# Mutating a nanobody against a surface-adhesin E family protein

The target is a surface-adhesin E family protein from Novosphingobium sp.

Target sequence: MRIIKILAAAAVLQLCLAQPALADEPNWVRVTNSDNGESEHWIDSTSLKRKGDLVSYRERAEINDSDTDWASVIAFSQINCKTSMVHPVQLNITYTNGKSETVDNPDPEDWNAIEPDSVGSDIRDYVCKS

Starting nanobody, numbered sequentially like the target: EVQLVESGGGQVETGGSLRLSCQASGSVGFIQKWAWFRQRPGKEREFVATIKSYTGSTTYGSSVKGRFTISRDNAKSTVYLQMNSLKPEDTAVYYCYAKFIYFDSWGQGTQVTVSS

Structure prediction before any mutation:
């Protein structure tokens, strides 16, 4: 899925005002940084959906790492709060040259352990807190 | 869980060639960059080569530049190391590395032995 560029603000705003409001805007809450400061991590608090031990959520990562082509990511993921495992579902990646692409995870069994004292564990602690 | 599975190691004579492969299970397209490292007997683990997943931009350690080629196949979640003109000093355990958004992953290593 590509990031859809917002049309000129006036045109987009006028369409919103002329029609019923669209779905809720994201509410980005800053949750953590990587230890080396190479990334900042935000969660869209309006995106949290809970089903038993599973929480689905949208994350934004801003990346300041010259060893990668990635500048930012919007990730849709699931965490199993009981097992401390994360399943990345979809990434929308923005590269340092400004281009974007969307990458889907075709494997529903791709669960990864969340390391202690990591960005992942901070995300888990935030989204698993009820 | 993501696993990196290396293959292609083995024994070869001086001047020979080997091709290492490393495939990631799951998380296809979520890899920011790949690298190969090696640990020679009695030495610290050292950088061999890296490739950025999107652009394919590469960097090599000075001792292997011109002889080794790193490449990747994003559709297969696989990185390769083509090793040509091998020397006894290239004898090492070679480790695959992949950087993901939430974590880094390392392979278990594959032995390369270059006989004189």
């Amino acid at each position: 899925m590509r990031i859809i560029k917002i049309l000129a603000a006036a045109a987009v705003l006028q369409l919103c005002l002329a029609q019923p409001a669209l779905a809720d805007e994201p509410n980005w809450v800053r949750v953590t940084n990587s230890d080396n400061g190479e990334s900042e991590h935000w969660i869209d608090s309006t995106s949290l959906k809970r089903k038993g031990d599973l929480v689905s959520y949208r994350e934004r990562a801003e990346i300041n790492d010259s060893d990668t082509d990635w500048a930012s990511v919007i990730a849709f993921s699931q965490i199993n709060c009981k097992t401390s495992m994360v399943h990345p579902v979809q990434l929308n990646i923005t590269y340092t040259n400004g281009k974007s692409e969307t990458v889907d995870n075709p494997d529903p069994e791709d669960w990864n352990a969340i390391e202690p004292d990591s960005v992942g564990s901070d995300i888990r602690d935030y989204v698993c807190k009820s | 869980e993501v696993q990196l599975v290396e293959s292609g190691g083995g024994q070869v004579e001086t001047g020979g060639s080997l091709r290492l492969s490393c495939q990631a299970s799951g998380s296809v397209g979520f890899i920011q960059k790949w690298a190969w490292f090696r640990q020679r007997p009695g030495k610290e683990r050292e950088f061999v080569a890296t490739i950025k997943s999107y652009t394919g931009s590469t960097t090599y350690g000075s001792s292997v530049k011109g002889r080794f080629t790193i490449s990747r196949d994003n559709a297969k979640s696989t990185v390769y190391l083509q090793m040509n003109s091998l020397k006894p000093e290239d004898t090492a355990v070679y480790y695959c590395y992949a950087k993901f958004i939430y974590f880094d992953s390392w392979g278990q290593g594959t032995q390369v032995t270059v006989s004189s």

Every structure and binding outcome here comes from prediction rather than measurement.

## Gln32Thr and Tyr54Asp

Applied together, Gln32Thr in CDR1 and Tyr54Asp in CDR2 are predicted to be detrimental to binding. Originally, Gln32 hydrogen-bonds to target Thr68 and leans on Trp70, while Tyr54 lies against target Asp69 and Tyr95. The variant cannot be placed reliably on the target. A carboxylate beside Asp69 may be repelled, but either mutation could be responsible. The starting design remains the parent sequence, the one on which the next variant is built.

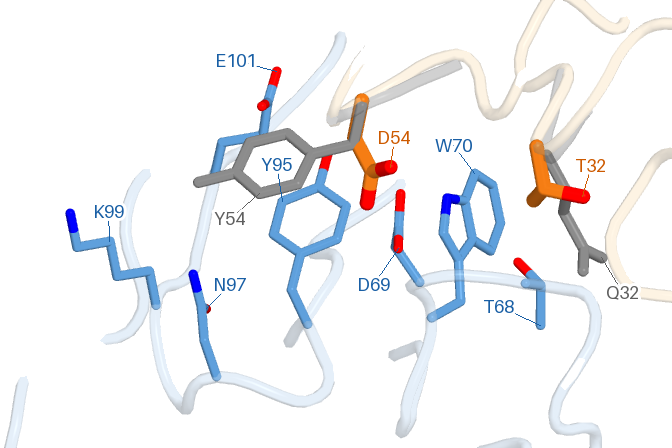
Gln32Thr and Tyr54Asp laid onto the earlier pose near target Thr68, Asp69, Trp70 and Tyr95, with old side chains gray, new ones orange and target residues blue. Only one of the repeated predictions is pictured each time, with dashes for its possible hydrogen bonds; the text follows the consensus of the predictions, so the two can differ.

## Gly29Phe, Lys52Arg and Ile101Tyr

Carrying Gly29Phe, Lys52Arg and Ile101Tyr, the binder is expected to bind about as before. In CDR1, Gly29 only grazes target Val103, whereas phenylalanine covers Pro88, Gln90, Leu91 and Val103 through Pro106. In CDR2, arginine moves the hydrogen bond of Lys52 from the backbone of target Ser66 to that of Asp67. In CDR3, tyrosine keeps the contacts of Ile101 with target Ala61 and Val73, reaches His41 and Trp70, and hydrogen-bonds to Glu59.

However, the pose shifts, and the binder's N-terminus loses its hydrogen bonds to target Trp111 and Asn112. Gains and losses may cancel, and the parent sequence stays.

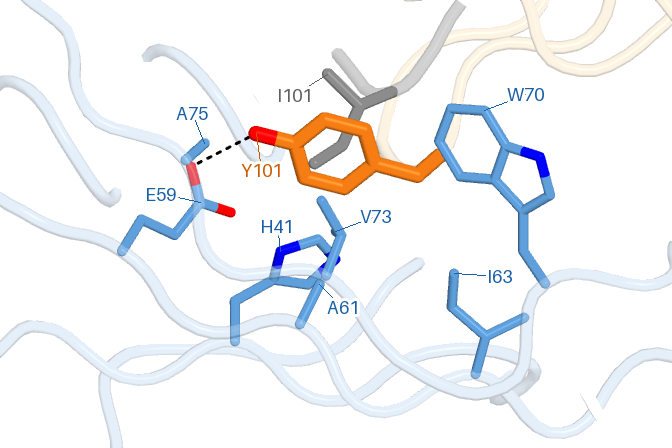
Ile101Tyr among target His41, Glu59, Ala61, Trp70 and Val73.

## Ile101Leu

Relative to the parent sequence, Ile101Leu makes the predicted interaction stronger. Isoleucine touches target Ala61 and Val73, and leucine keeps only Val73, so added contact is not the explanation. Leucine branches one carbon farther from the backbone, which may let it settle more comfortably on this hydrophobic surface. The mutation is kept.

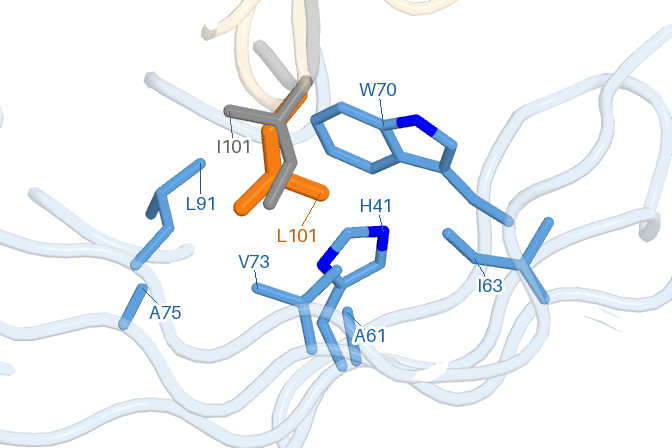
Ile101Leu near target Ala61, Trp70, Val73 and Leu91.

## Gln32Asp

When introduced into this binder, Gln32Asp greatly impairs predicted binding. Gln32 rests on target Trp70, but with aspartate no dependable binding pose emerges. A negative charge is plausibly unwelcome beside an aromatic ring in a loop that already carries target Asp65, Asp67 and Asp69. Gln32 stays.

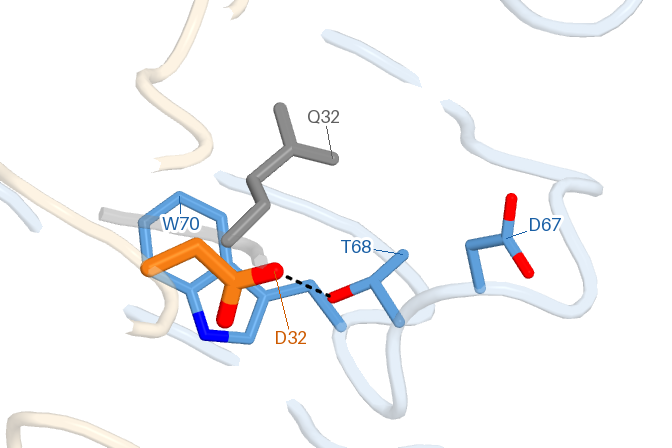
Gln32Asp beside target Asp67, Thr68 and Trp70.

## Gly29Asp

Gly29Asp is predicted to be beneficial for binding. Glycine only brushes target Trp70, Ile93 and Val103, while aspartate sits against Val103. Elsewhere, binder Gln32 gains a backbone hydrogen bond to target Thr68 and binder Lys33 a salt bridge to Asp65, although binder Ser27 loses a hydrogen bond to Asp110.

Aspartate is no obvious partner for valine, so the benefit may be indirect: replacing a flexible glycine could steady CDR1. Asp29 joins the parent sequence.

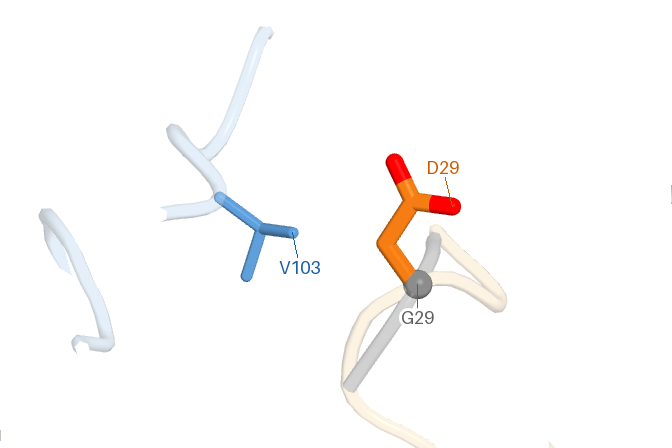
Gly29Asp next to target Val103.

## Tyr54Leu, Thr55Ser and Phe100Trp

With Tyr54Leu, Thr55Ser and Phe100Trp, the binder is expected to bind far more readily. Leu54 preserves the tyrosine's contacts with target Asp69 and Tyr95 and adds a backbone hydrogen bond to Asp69. Ser55 keeps the threonine's backbone and side-chain hydrogen bonds to Asp69, though with less packing. In CDR3, Trp100 reaches target Asn112, whereas phenylalanine has no lasting contact.

Binder Glu1 also gains a backbone hydrogen bond to target Asp110, despite their like charges. This variant alone cannot divide the credit among the three mutations, and all are carried forward.

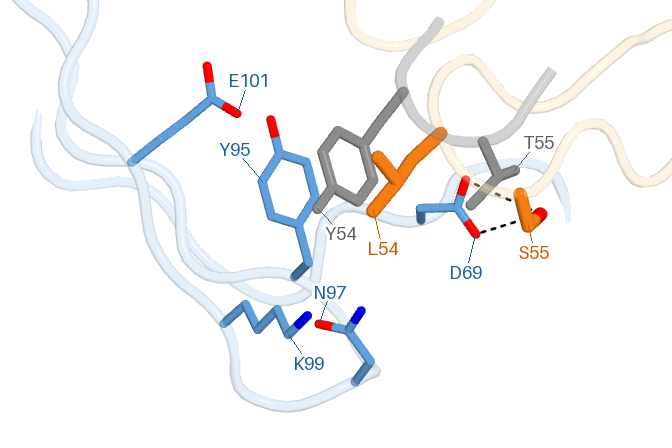
Tyr54Leu and Thr55Ser near target Asp69, Tyr95 and Asn97.

## Gly26Tyr and Gly56Leu

Compared with the parent sequence, Gly26Tyr in CDR1 with Gly56Leu in CDR2 weakens the modelled interaction. Gly26 hardly meets target Pro106, while tyrosine lies against Pro106 and Asp110 and hydrogen-bonds to the latter. Position 56 only skims target Asp69 with either residue.

Meanwhile, binder Lys33 loses a salt bridge to target Glu38, and binder Asp29 approaches the like-charged target Glu101. These changes, or the loss of a glycine that a loop needs for turning, may outweigh the new contacts. Neither mutation is kept.

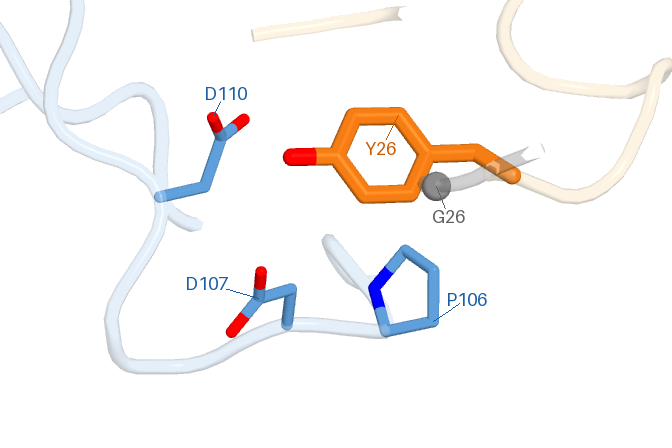
Gly26Tyr beside target Pro106, Asp107 and Asp110.

## Leu101Val

Introducing Leu101Val severely impairs predicted binding. Leucine by now rests on target Pro88, whereas valine contacts Trp70 and Leu91 instead. The binder also loses the hydrogen bond from Glu1 to target Asp110 and the salt bridge from Lys33 to Glu38. Valine is shorter and, like the original isoleucine, branches next to the backbone, suggesting that shape matters here beyond hydrophobicity. Leu101 stays.

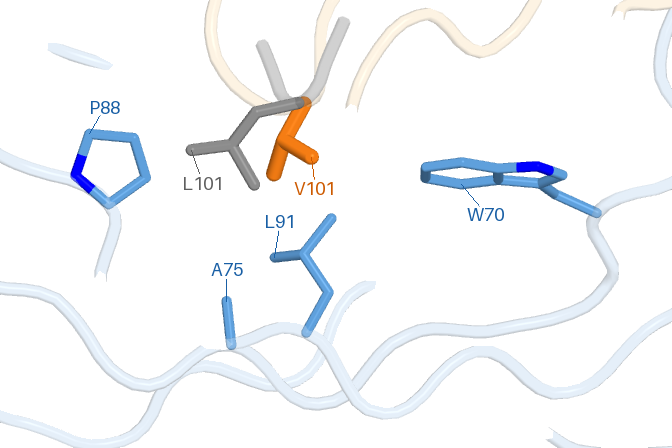
Leu101Val among target Trp70, Ala75, Pro88 and Leu91.

## Phe30Tyr

Applied to CDR1, Phe30Tyr is predicted to be detrimental to binding. Phenylalanine nestles against target Pro88, Leu91, Val103, Asp104 and Asn105. Tyrosine keeps these contacts except Asp104 and hydrogen-bonds to the backbone of Asn105. Burying a hydroxyl means stripping away its water, and in this largely nonpolar patch the new bond may not repay that cost. Phe30 is retained.

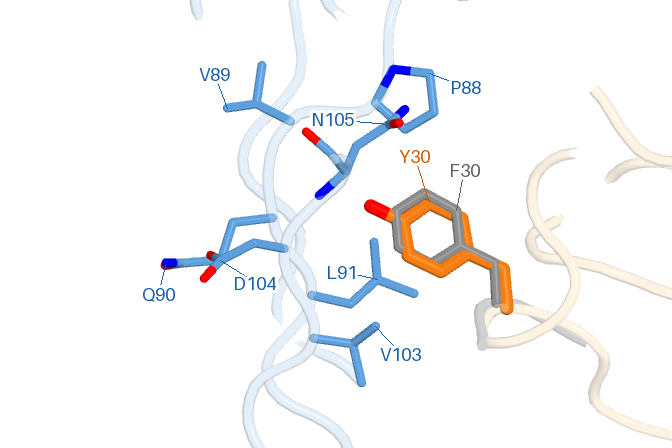
Phe30Tyr against target Pro88, Leu91, Val103, Asp104 and Asn105.

## Trp100His

Once it carries Trp100His, the binder is expected to bind far less readily. Tryptophan lies against target Asn112, while histidine finds no stable partner, and binder Lys33 trades its salt bridge with target Glu38 for one with Asp67. Since phenylalanine also lacks steady contact here, the larger indole ring probably supplies the necessary reach. Trp100 remains in the parent sequence.

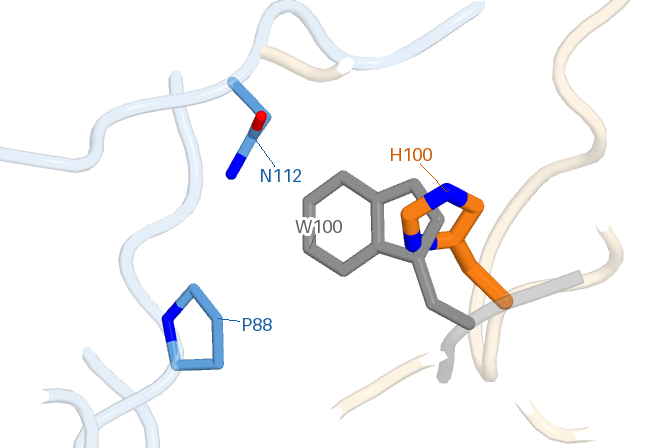
Trp100His near target Pro88 and Asn112.

## Ile31Met

Relative to the parent sequence, Ile31Met makes the computed interaction weaker. Either side chain makes only glancing contact with target Trp70, but the neighbors in CDR1 change: binder Asp29 leaves target Val103, and binder Phe30 loses Pro88 while gaining Trp70. Isoleucine may therefore help shape the loop in a way the more flexible methionine cannot. Ile31 stays.

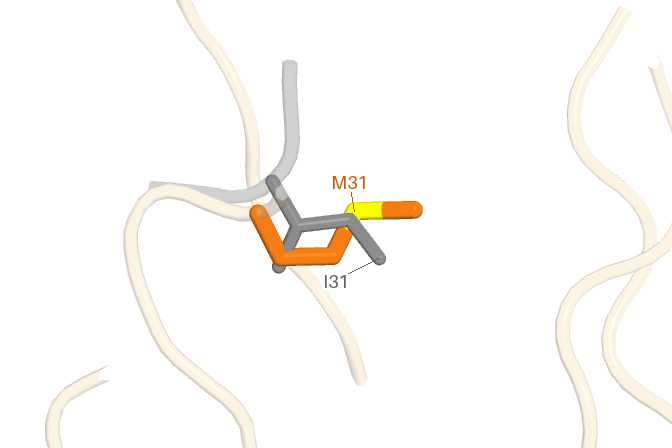
Ile31Met, with no target residue close enough to be drawn.

## Leu54Tyr

When introduced alone, the reversion Leu54Tyr sharply impairs predicted binding. Both residues touch target Asp69 and Tyr95, but tyrosine loses the backbone hydrogen bond to Asp69. Its bulky ring may keep CDR2 from approaching closely enough. This comparison supports a role for Leu54 in the earlier triple mutation, and leucine is retained.

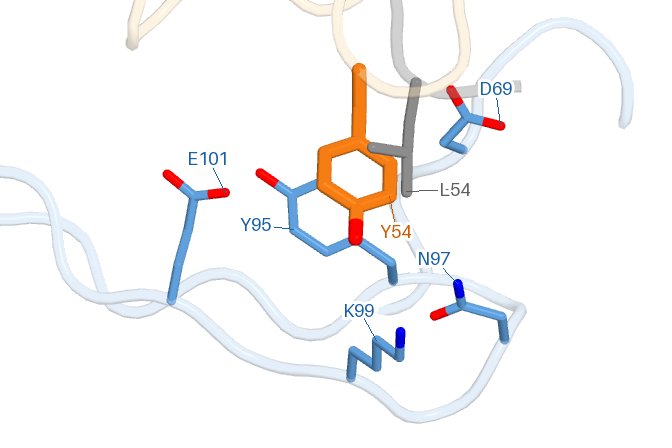
Leu54Tyr near target Asp69, Tyr95 and Asn97.

## Gln32Ser and Trp34Met

Together, Gln32Ser and Trp34Met in CDR1 are predicted to be beneficial for binding. Serine keeps the glutamine's backbone hydrogen bond to target Thr68 and its contact with Trp70, but no longer presses against Thr68. Neither residue at position 34 engages the target consistently.

No new contact explains the gain. A small side chain may fit better at 32, or methionine may adjust the loop from within. Both mutations enter the parent sequence.

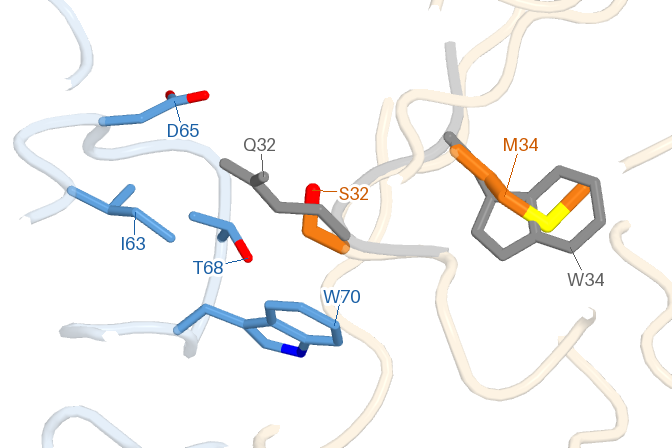
Gln32Ser and Trp34Met, with target Ile63, Asp65, Thr68 and Trp70.

## Ser32Phe

With Ser32Phe, the binder is expected to bind much less readily. Phenylalanine preserves the backbone hydrogen bond to target Thr68 and the contact with Trp70, and adds packing against Thr68. Lost contacts thus do not account for the decline. The ring may simply crowd a site close to the target loop. Ser32 stays.

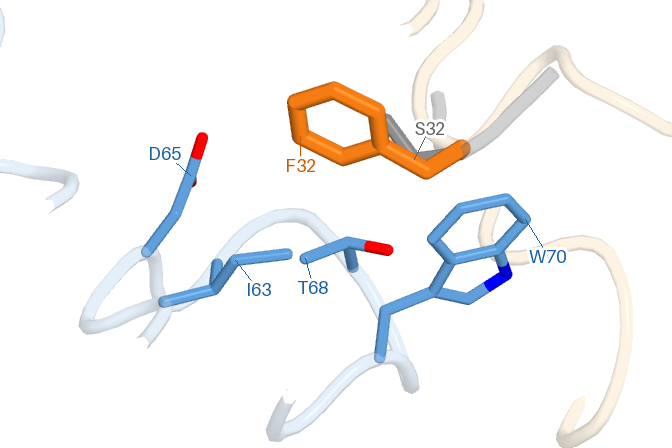
Ser32Phe beside target Ile63, Asp65, Thr68 and Trp70.

## Ser32Asp and Ser55Ala

Against the parent sequence, Ser32Asp with Ser55Ala weakens the predicted interaction. Asp32 retains the serine's contacts with target Thr68 and Trp70, but again brings negative charge to an acidic loop. Ala55 keeps the backbone hydrogen bond to target Asp69 and, lacking a hydroxyl, loses the side-chain one. Either change could contribute, and neither is kept.

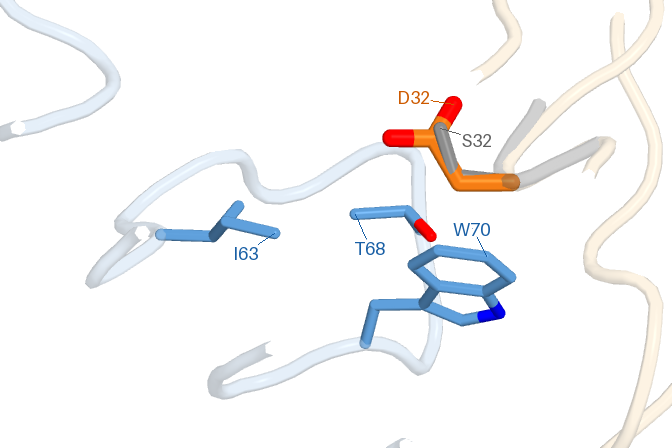
Ser32Asp near target Ile63, Thr68 and Trp70.

## The resulting design

The best design carries Gly29Asp, Gln32Ser, Trp34Met, Tyr54Leu, Thr55Ser, Phe100Trp and Ile101Leu. Its interface is modelled with confidence, and it is predicted to bind far better than the starting nanobody.

Final sequence: EVQLVESGGGQVETGGSLRLSCQASGSVDFISKMAWFRQRPGKEREFVATIKSLSGSTTYGSSVKGRFTISRDNAKSTVYLQMNSLKPEDTAVYYCYAKWLYFDSWGQGTQVTVSS

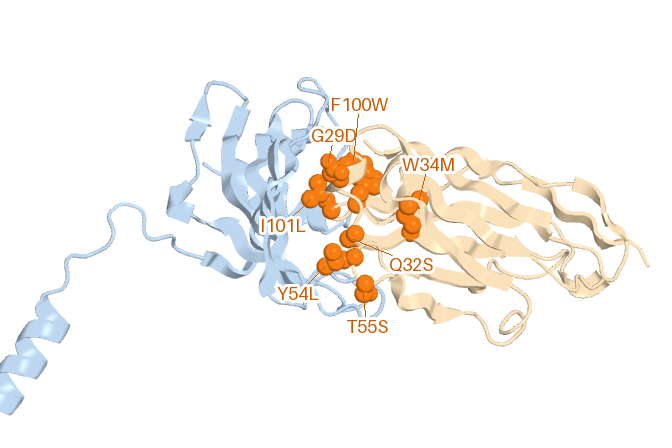
The whole final complex, with the target pale blue, the binder pale orange and side chains that differ from the start as orange spheres.

## What this target wants from a binder

Along the target's acidic loop from Asp65 to Trp70, the predictions favor close approach and hydrogen bonding. Binder Ser32 bonds to Thr68 through its backbone, compact Leu54 permits a backbone bond to Asp69, and Ser55 offers that aspartate a hydroxyl. Positive charge complements this region: binder Lys33 pairs with target Glu38 and Asp65, and binder Lys52 hydrogen-bonds to the backbone of Ser66.

On the patch formed by target Pro88, Leu91 and Val103, they favor nonpolar side chains of particular shapes, namely phenylalanine at binder position 30 and leucine at 101. Asp29 is preferred to glycine at its edge, with Ile31 possibly supporting the loop. In CDR3, large aromatics extend the interface: Trp100 and Phe103 meet target Asn112, and Tyr102 lies against target Val119, Gly120 and Ile123.

The predictions disfavor aspartate or a bulky ring at binder position 32, tyrosine at 30 or 54, methionine at 31, histidine at 100 and valine at 101. Added contacts alone are a poor guide, and the favored side chains appear to be those that fit without disturbing the surrounding loops.